Client: The target is S-adenosylmethionine decarboxylase proenzyme from a Bdellovibrionales bacterium.

Target sequence: MNLDPDMSPESEEFEHLLGLHTIVEYIGAEREVIAHASALEPILLEAVRVCGATYIDHRVNQFVPYGASGVVLIAESHISFHSWPEHCYMAMDLFTCNLSMDASGAVQYVADRIGAERFESRVLKRGF

Starting nanobody: QVQLVESGGGLVQAGGSLRLSCAASGFTGNVWRMEWYRQAPGKEREGVASITGYGHGTRYADSVKGRFTISRDNAKNTVYLQMNSLKPEDTAVYYCNVNVYYLDIGNKGYWGQGTQVTVSA

Consultant: None of these binders has been made or assayed, so every structure and outcome is a prediction.

Client: Numbering each chain sequentially, what happens with G55K in the binder's CDR2 and Y101F in CDR3?

Consultant: Gly55 hydrogen-bonds through its backbone to target Asp112. Binder Tyr101 lies against target Ser104, Val107, Phe119 and Ser121, hydrogen-bonding to the last. The pair is computed to be strongly unfavorable, with no reliable pose. Losing the hydroxyl or crowding the glycine's place in the loop could each be responsible.

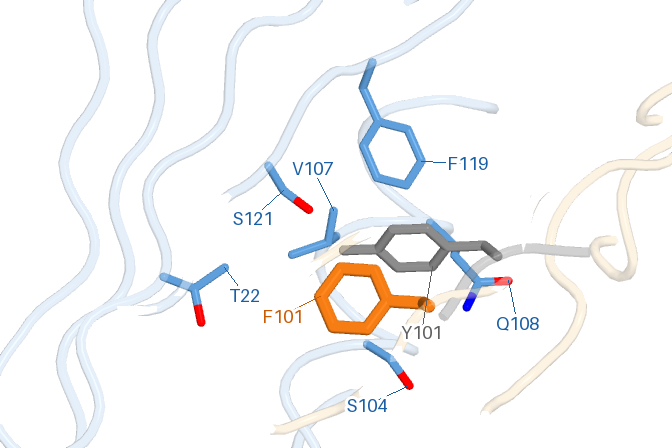
Y101F is shown near target Val107, Phe119 and Ser121, with the old side chain gray, the new one orange and target residues blue. Throughout, dashed lines are the polar contacts of just the one model drawn; the description keeps to bonds found in a majority of the models.

Client: What about V31A, L103M and N107F?

Consultant: Val31 in CDR1 grazes target Gln108. In CDR3, Leu103 touches target Ala103, Ser104 and Val123 and bonds through its backbone to Ser121, while binder Asn107 hydrogen-bonds to the backbone of target Phe119. This variant is computed to be unfavorable, so the starting design remains the current lead. Its placement is uncertain, but phenylalanine cannot supply asparagine's side-chain hydrogen bond, which may contribute.

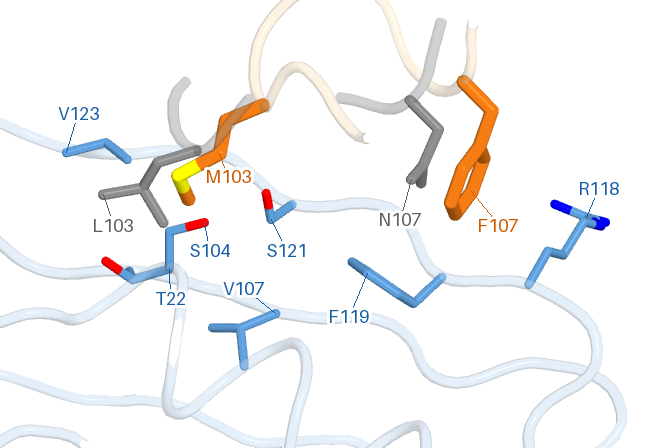
L103M and N107F appear with target Ser104, Phe119, Ser121 and Val123.

Client: And N30S with Y54M?

Consultant: Asn30 in CDR1 hydrogen-bonds to target Ser104. Tyr54 in CDR2 rests on the target helix at Gln108, Tyr109 and Asp112, with a backbone bond to that aspartate. The result is computed to be unfavorable, and no dependable pose emerges. Serine may have too little reach, or methionine may cover the helix less well than a flat ring.

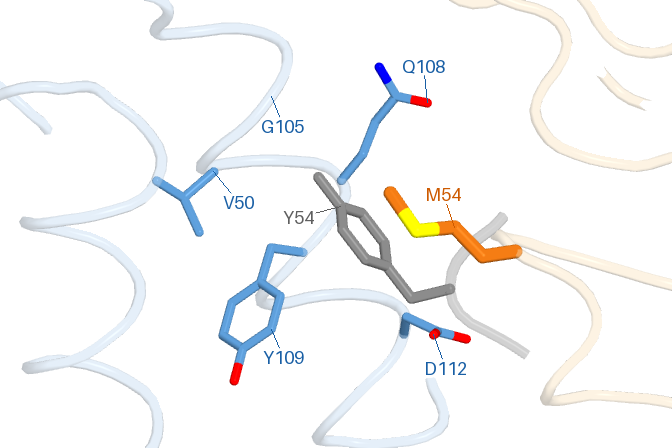
Y54M is drawn beside target Gln108, Tyr109 and Asp112.

Client: How do N30D and N107S fare?

Consultant: These replace the asparagines bonded to target Ser104 and the Phe119 backbone. Together they are computed to be favorable, and this variant becomes the current lead. In a shifted pose, binder Asp30 hydrogen-bonds to target Asn2 and Ser104. Binder Ser107 keeps the bond to target Phe119, nestles against it and adds backbone pairing.

Binder Tyr54 gains target Val50 and Gly105, and binder His56 bonds to target Arg113, although binder Tyr54 and Gly57 let go of target Asp112. Aspartate's ability to accept hydrogen bonds and the closer fit along the strand may both help, but neither mutation is isolated.

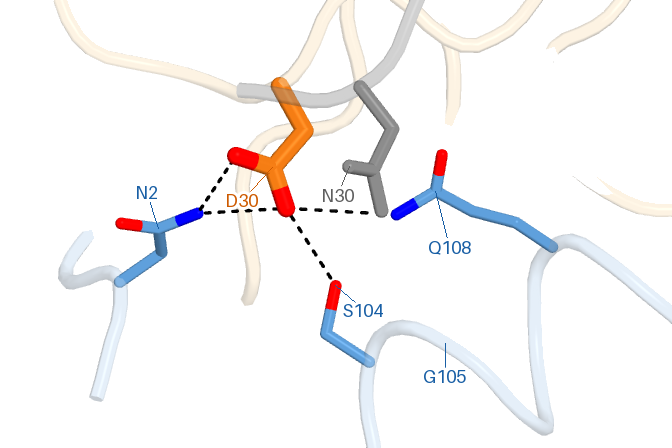
N30D is shown with target Asn2, Ser104, Gly105 and Gln108.

Client: From there, what do Y54V, G55R, I105F and S107L do?

Consultant: Tyr54 now covers target Val50, Gly105, Gln108 and Tyr109, while binder Gly55 only brushes the helix. In CDR3, Ile105 touches target Asp4 and pairs backbones with Ser121, as binder Ser107 does with target Phe119. The combination is computed to be strongly unfavorable and cannot be placed with confidence. Removing a ring from the helix while adding bulk beside the strand could disturb both surfaces.

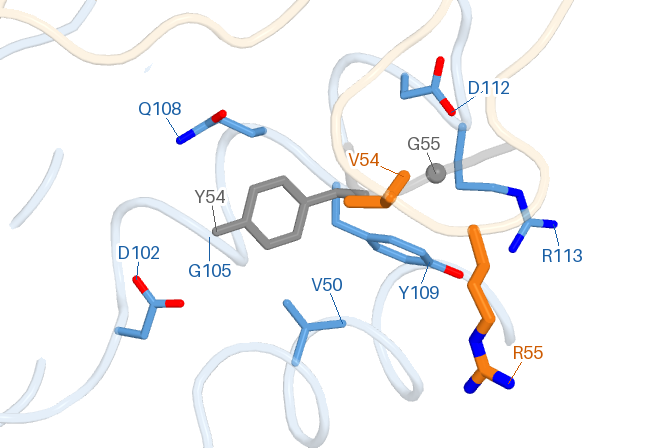
Y54V and G55R are laid onto the earlier pose, near target Val50, Gln108, Tyr109 and Asp112.

Client: What of T28N, Y54Q, Y102K and L103S?

Consultant: Thr28 in CDR1 skims target Asn2 and Pro5, and binder Tyr54 lies on the helix. In CDR3, Tyr102 contacts target Asp4, and Leu103 meets target Met1 and Asn2, with a backbone bond to Ser121. This set is computed to be highly unfavorable. There is no trustworthy pose, though trading rings and a leucine for polar side chains plausibly sacrifices nonpolar packing.

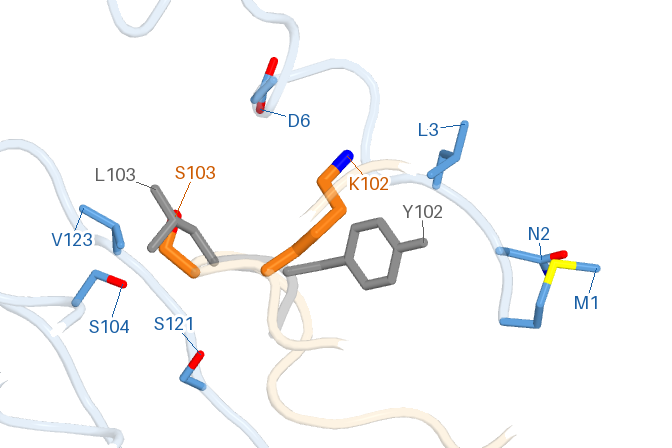
L103S and Y102K appear with target Met1, Asn2, Ser121 and Val123.

Client: Suppose CDR3 takes Y101L, Y102I, I105Y and G106Q.

Consultant: Tyr101 sits against target Ser104, Val107, Gln108 and Phe119 and bonds to Ser121. Binder Tyr102 and Ile105 touch target Asp4, and binder Gly106 lightly meets the target strand from Phe119 to Ser121. The effect is computed to be strongly unfavorable, leaving the binding mode unresolved. Leucine lacks tyrosine's ring and hydroxyl, and larger residues at binder positions 105 and 106 might obstruct backbone pairing.

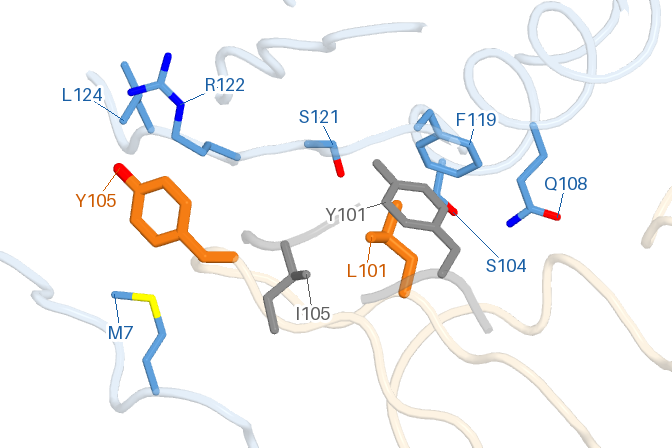
Y101L and I105Y are drawn with target Met7, Gln108, Phe119 and Ser121.

Client: How about D30G, T52I, D104E and I105F?

Consultant: Asp30 bonds to target Asn2 and Ser104, Thr52 in CDR2 to target Asp112, and Asp104 in CDR3 to the backbone of target Val123. Binder Ile105 pairs with target Ser121. These mutations are computed to be very unfavorable, with no convincing pose. Glycine and isoleucine remove hydrogen-bonding groups, and isoleucine would set a nonpolar group beside a carboxylate, a plausible cost.

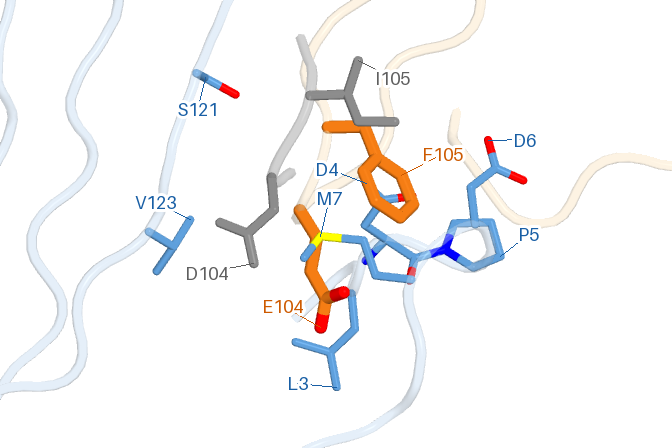
D104E and I105F are overlaid on the earlier pose beside target Asp4, Met7, Ser121 and Val123.

Client: And G29R, D30L and S107T?

Consultant: Gly29 in CDR1 just reaches target Asn2. Binder Asp30 holds target Asn2 and Ser104, and binder Ser107 pairs with target Phe119. The variant is computed to be strongly unfavorable. The pose shifts, with binder Arg29 forming a salt bridge to target Asp4 and binder Leu30 a backbone bond to target Gln108. However, binder Thr107 has no stable contact, and binder Ile105 loses its pairing with target Ser121. A new salt bridge apparently cannot make up for loosening the strand and losing the aspartate's bonds.

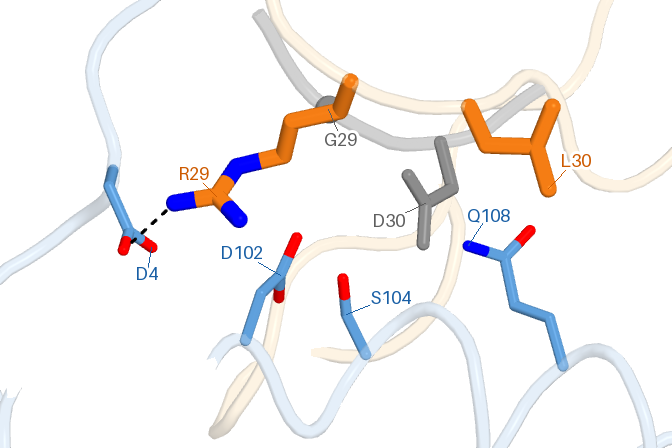
G29R and D30L are shown near target Asp4, Ser104 and Gln108, with the old binder laid onto the new pose.

Client: What do G53K, D104Q and S107N give?

Consultant: Gly53 in CDR2 has no lasting contact, binder Asp104 bonds to the backbone of target Val123, and binder Ser107 pairs with target Phe119. Computed to be favorable, this variant becomes the current lead. Binder Gln104 keeps the bond and also leans against target Val123, while the restored Asn107 retains serine's contacts. Binder Lys53 only grazes target Gln108 and Asp112.

Elsewhere, binder Trp32 and Tyr54 gain bonds to target Asp112, while binder His56 loses its bonds to target Asp112 and Arg113. A longer, neutral amide may suit the valine's surroundings, though the gain belongs to the three mutations together.

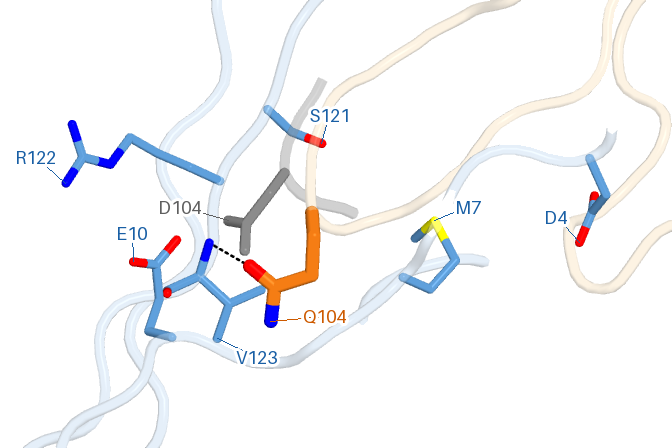
D104Q appears beside target Ser121, Arg122 and Val123.

Client: What follows from Y101L and Q104R?

Consultant: Tyr101 spans the target's helix and strand, from Val107 across to Phe119 and Ser121, and binder Gln104 engages target Val123. The pair is computed to be strongly unfavorable, and no pose is well supported. Leucine may fill the tyrosine's site poorly, or arginine's size and charge may be unwelcome.

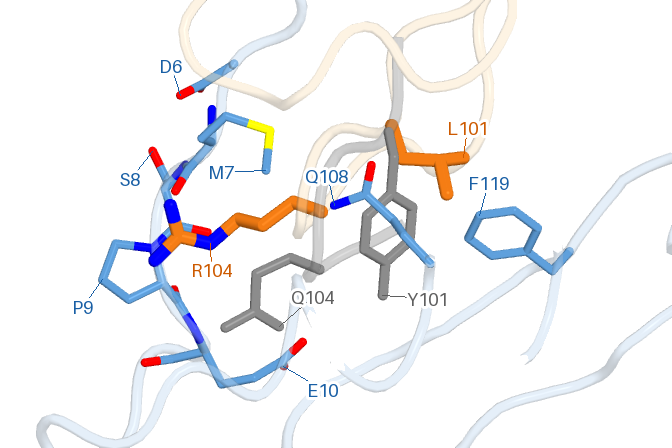
Y101L and Q104R are laid onto the earlier pose with target Met7, Glu10, Gln108 and Phe119.

Client: Consider D30N, K53R, Y102F and Q104D.

Consultant: Asp30 now bonds to target Ser104 and Gln108, and binder Lys53 brushes the helix. Binder Tyr102 bonds to target Asp4 and touches Pro5 and Met7, while binder Gln104 meets target Val123. The change is computed to be unfavorable. Binder Phe102 gives up those N-terminal contacts, Asp104 keeps its bond but loses the packing, and Arg53 stays peripheral. Binder Asn30 still bonds to target Ser104 but merely touches Gln108. Several small losses, including the tyrosine hydroxyl, probably add up.

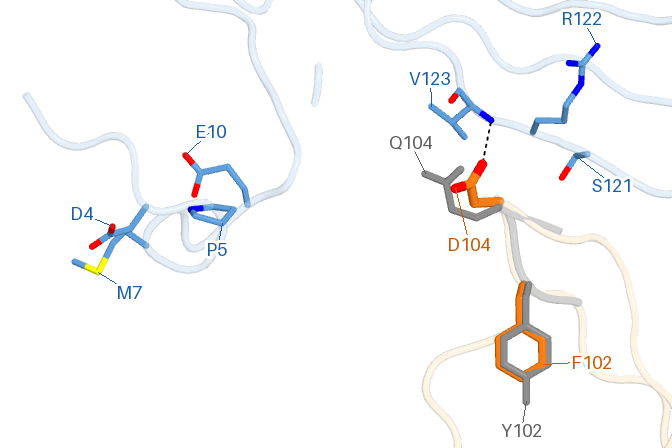
Q104D and Y102F are drawn with target Asp4, Pro5, Met7 and Val123.

Client: What about Y101W with Q104T?

Consultant: Tyr101 hydrogen-bonds to target Ser121 from its place beside Phe119, and binder Gln104 bonds to and touches target Val123. This variant is computed to be unfavorable. Binder Trp101 retains much of the packing but bonds to target Asn2 and the Phe119 backbone instead of Ser121. Binder Thr104 turns to target Asp4, and binder Trp32 and Arg33 lose contacts with target Glu117. The larger ring seems to fit, but perhaps at its neighbors' expense.

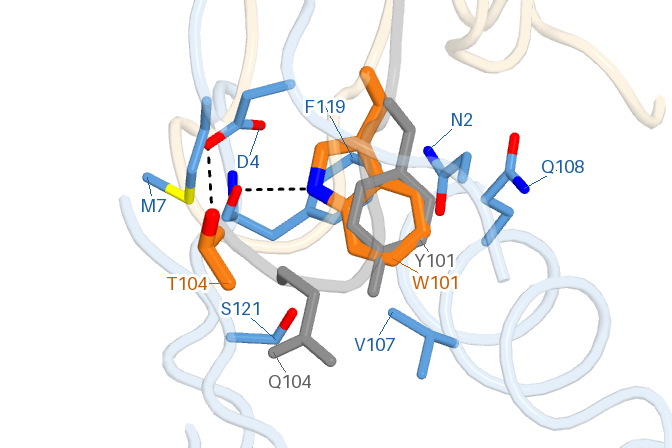
Y101W and Q104T appear with target Asn2, Asp4, Phe119 and Ser121.

Client: How do I51V, L103F, K108Y and G109N compare?

Consultant: Ile51 in CDR2 and Gly109 in CDR3 make no persistent contact, and binder Lys108 touches target Pro5. Binder Leu103 meets target Val123, with a backbone bond to Ser121. The set is computed to be favorable and is carried forward as the current lead. Binder Phe103 covers target Ala103, Ser104 and Val123, while the other new residues have no steady partner on the target.

A broader nonpolar face bridging helix and strand may explain the gain, although indirect effects of the other mutations remain possible. It comes despite binder Gln104 and Ile105 losing their hydrogen bonds to the target strand.

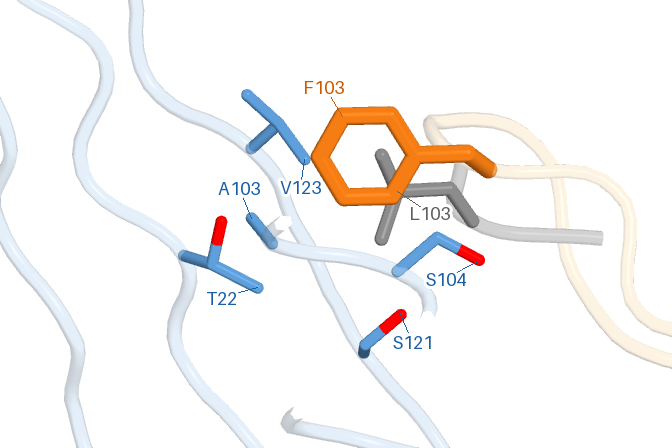
L103F is shown with target Thr22, Ala103, Ser104 and Val123.

Client: And K53H, Y54F, F103Y and Q104W?

Consultant: Lys53 skims the target helix, where binder Tyr54 rests on target Gln108, Tyr109 and Asp112. Binder Phe103 and Gln104 both touch target Val123. The outcome is computed to be strongly unfavorable, so the current lead stands. Without a credible pose, contacts cannot explain it, though a hydroxyl removed at binder position 54, one added at 103 or extra bulk at 104 could each matter.

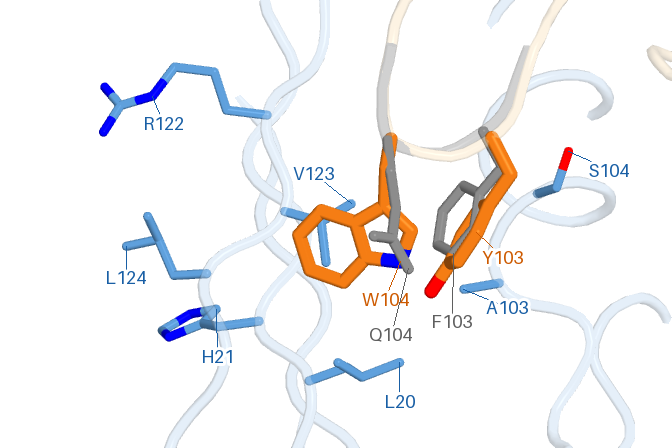
F103Y and Q104W are overlaid on the earlier pose near target Ala103, Ser104, Arg122 and Val123.

Client: Which design is best overall?

Consultant: The one carrying N30D, I51V, G53K, L103F, D104Q, K108Y and G109N. It is computed to be far more favorable than the start, with moderate confidence in its modelled interface.

Its sequence: QVQLVESGGGLVQAGGSLRLSCAASGFTGDVWRMEWYRQAPGKEREGVASVTKYGHGTRYADSVKGRFTISRDNAKNTVYLQMNSLKPEDTAVYYCNVNVYYFQIGNYNYWGQGTQVTVSA

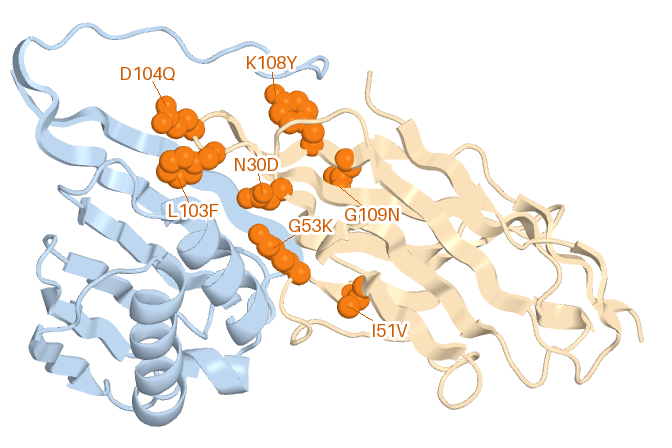
The final complex has the target pale blue and the binder pale orange, with side chains that differ from the start as orange spheres.

Client: So what does this target want from a binder?

Consultant: The predictions favor aromatic side chains across the target's Ala103 to Arg113 helix and the neighboring strand. Binder Trp32 and Tyr101 both contact target Gln108 and Phe119, with the tyrosine also bonding to Ser121. Binder Tyr54 covers the helix, and binder Phe103 bridges target Ala103 and Val123.

Around these rings they favor polar partners: binder Asp30 for target Ser104 and Gln108, binder Thr52 and the CDR2 backbone for target Asp112, and binder Tyr102 for target Asp4. Along the strand, they prefer glutamine at binder position 104 and asparagine or serine at 107.

They disfavor variants that replace binder Tyr54 or Tyr101, put a long basic residue at 55, add a ring at 105, or place a bulky nonpolar residue or threonine at 107. Because every variant combines mutations, each of these single-position preferences remains an inference.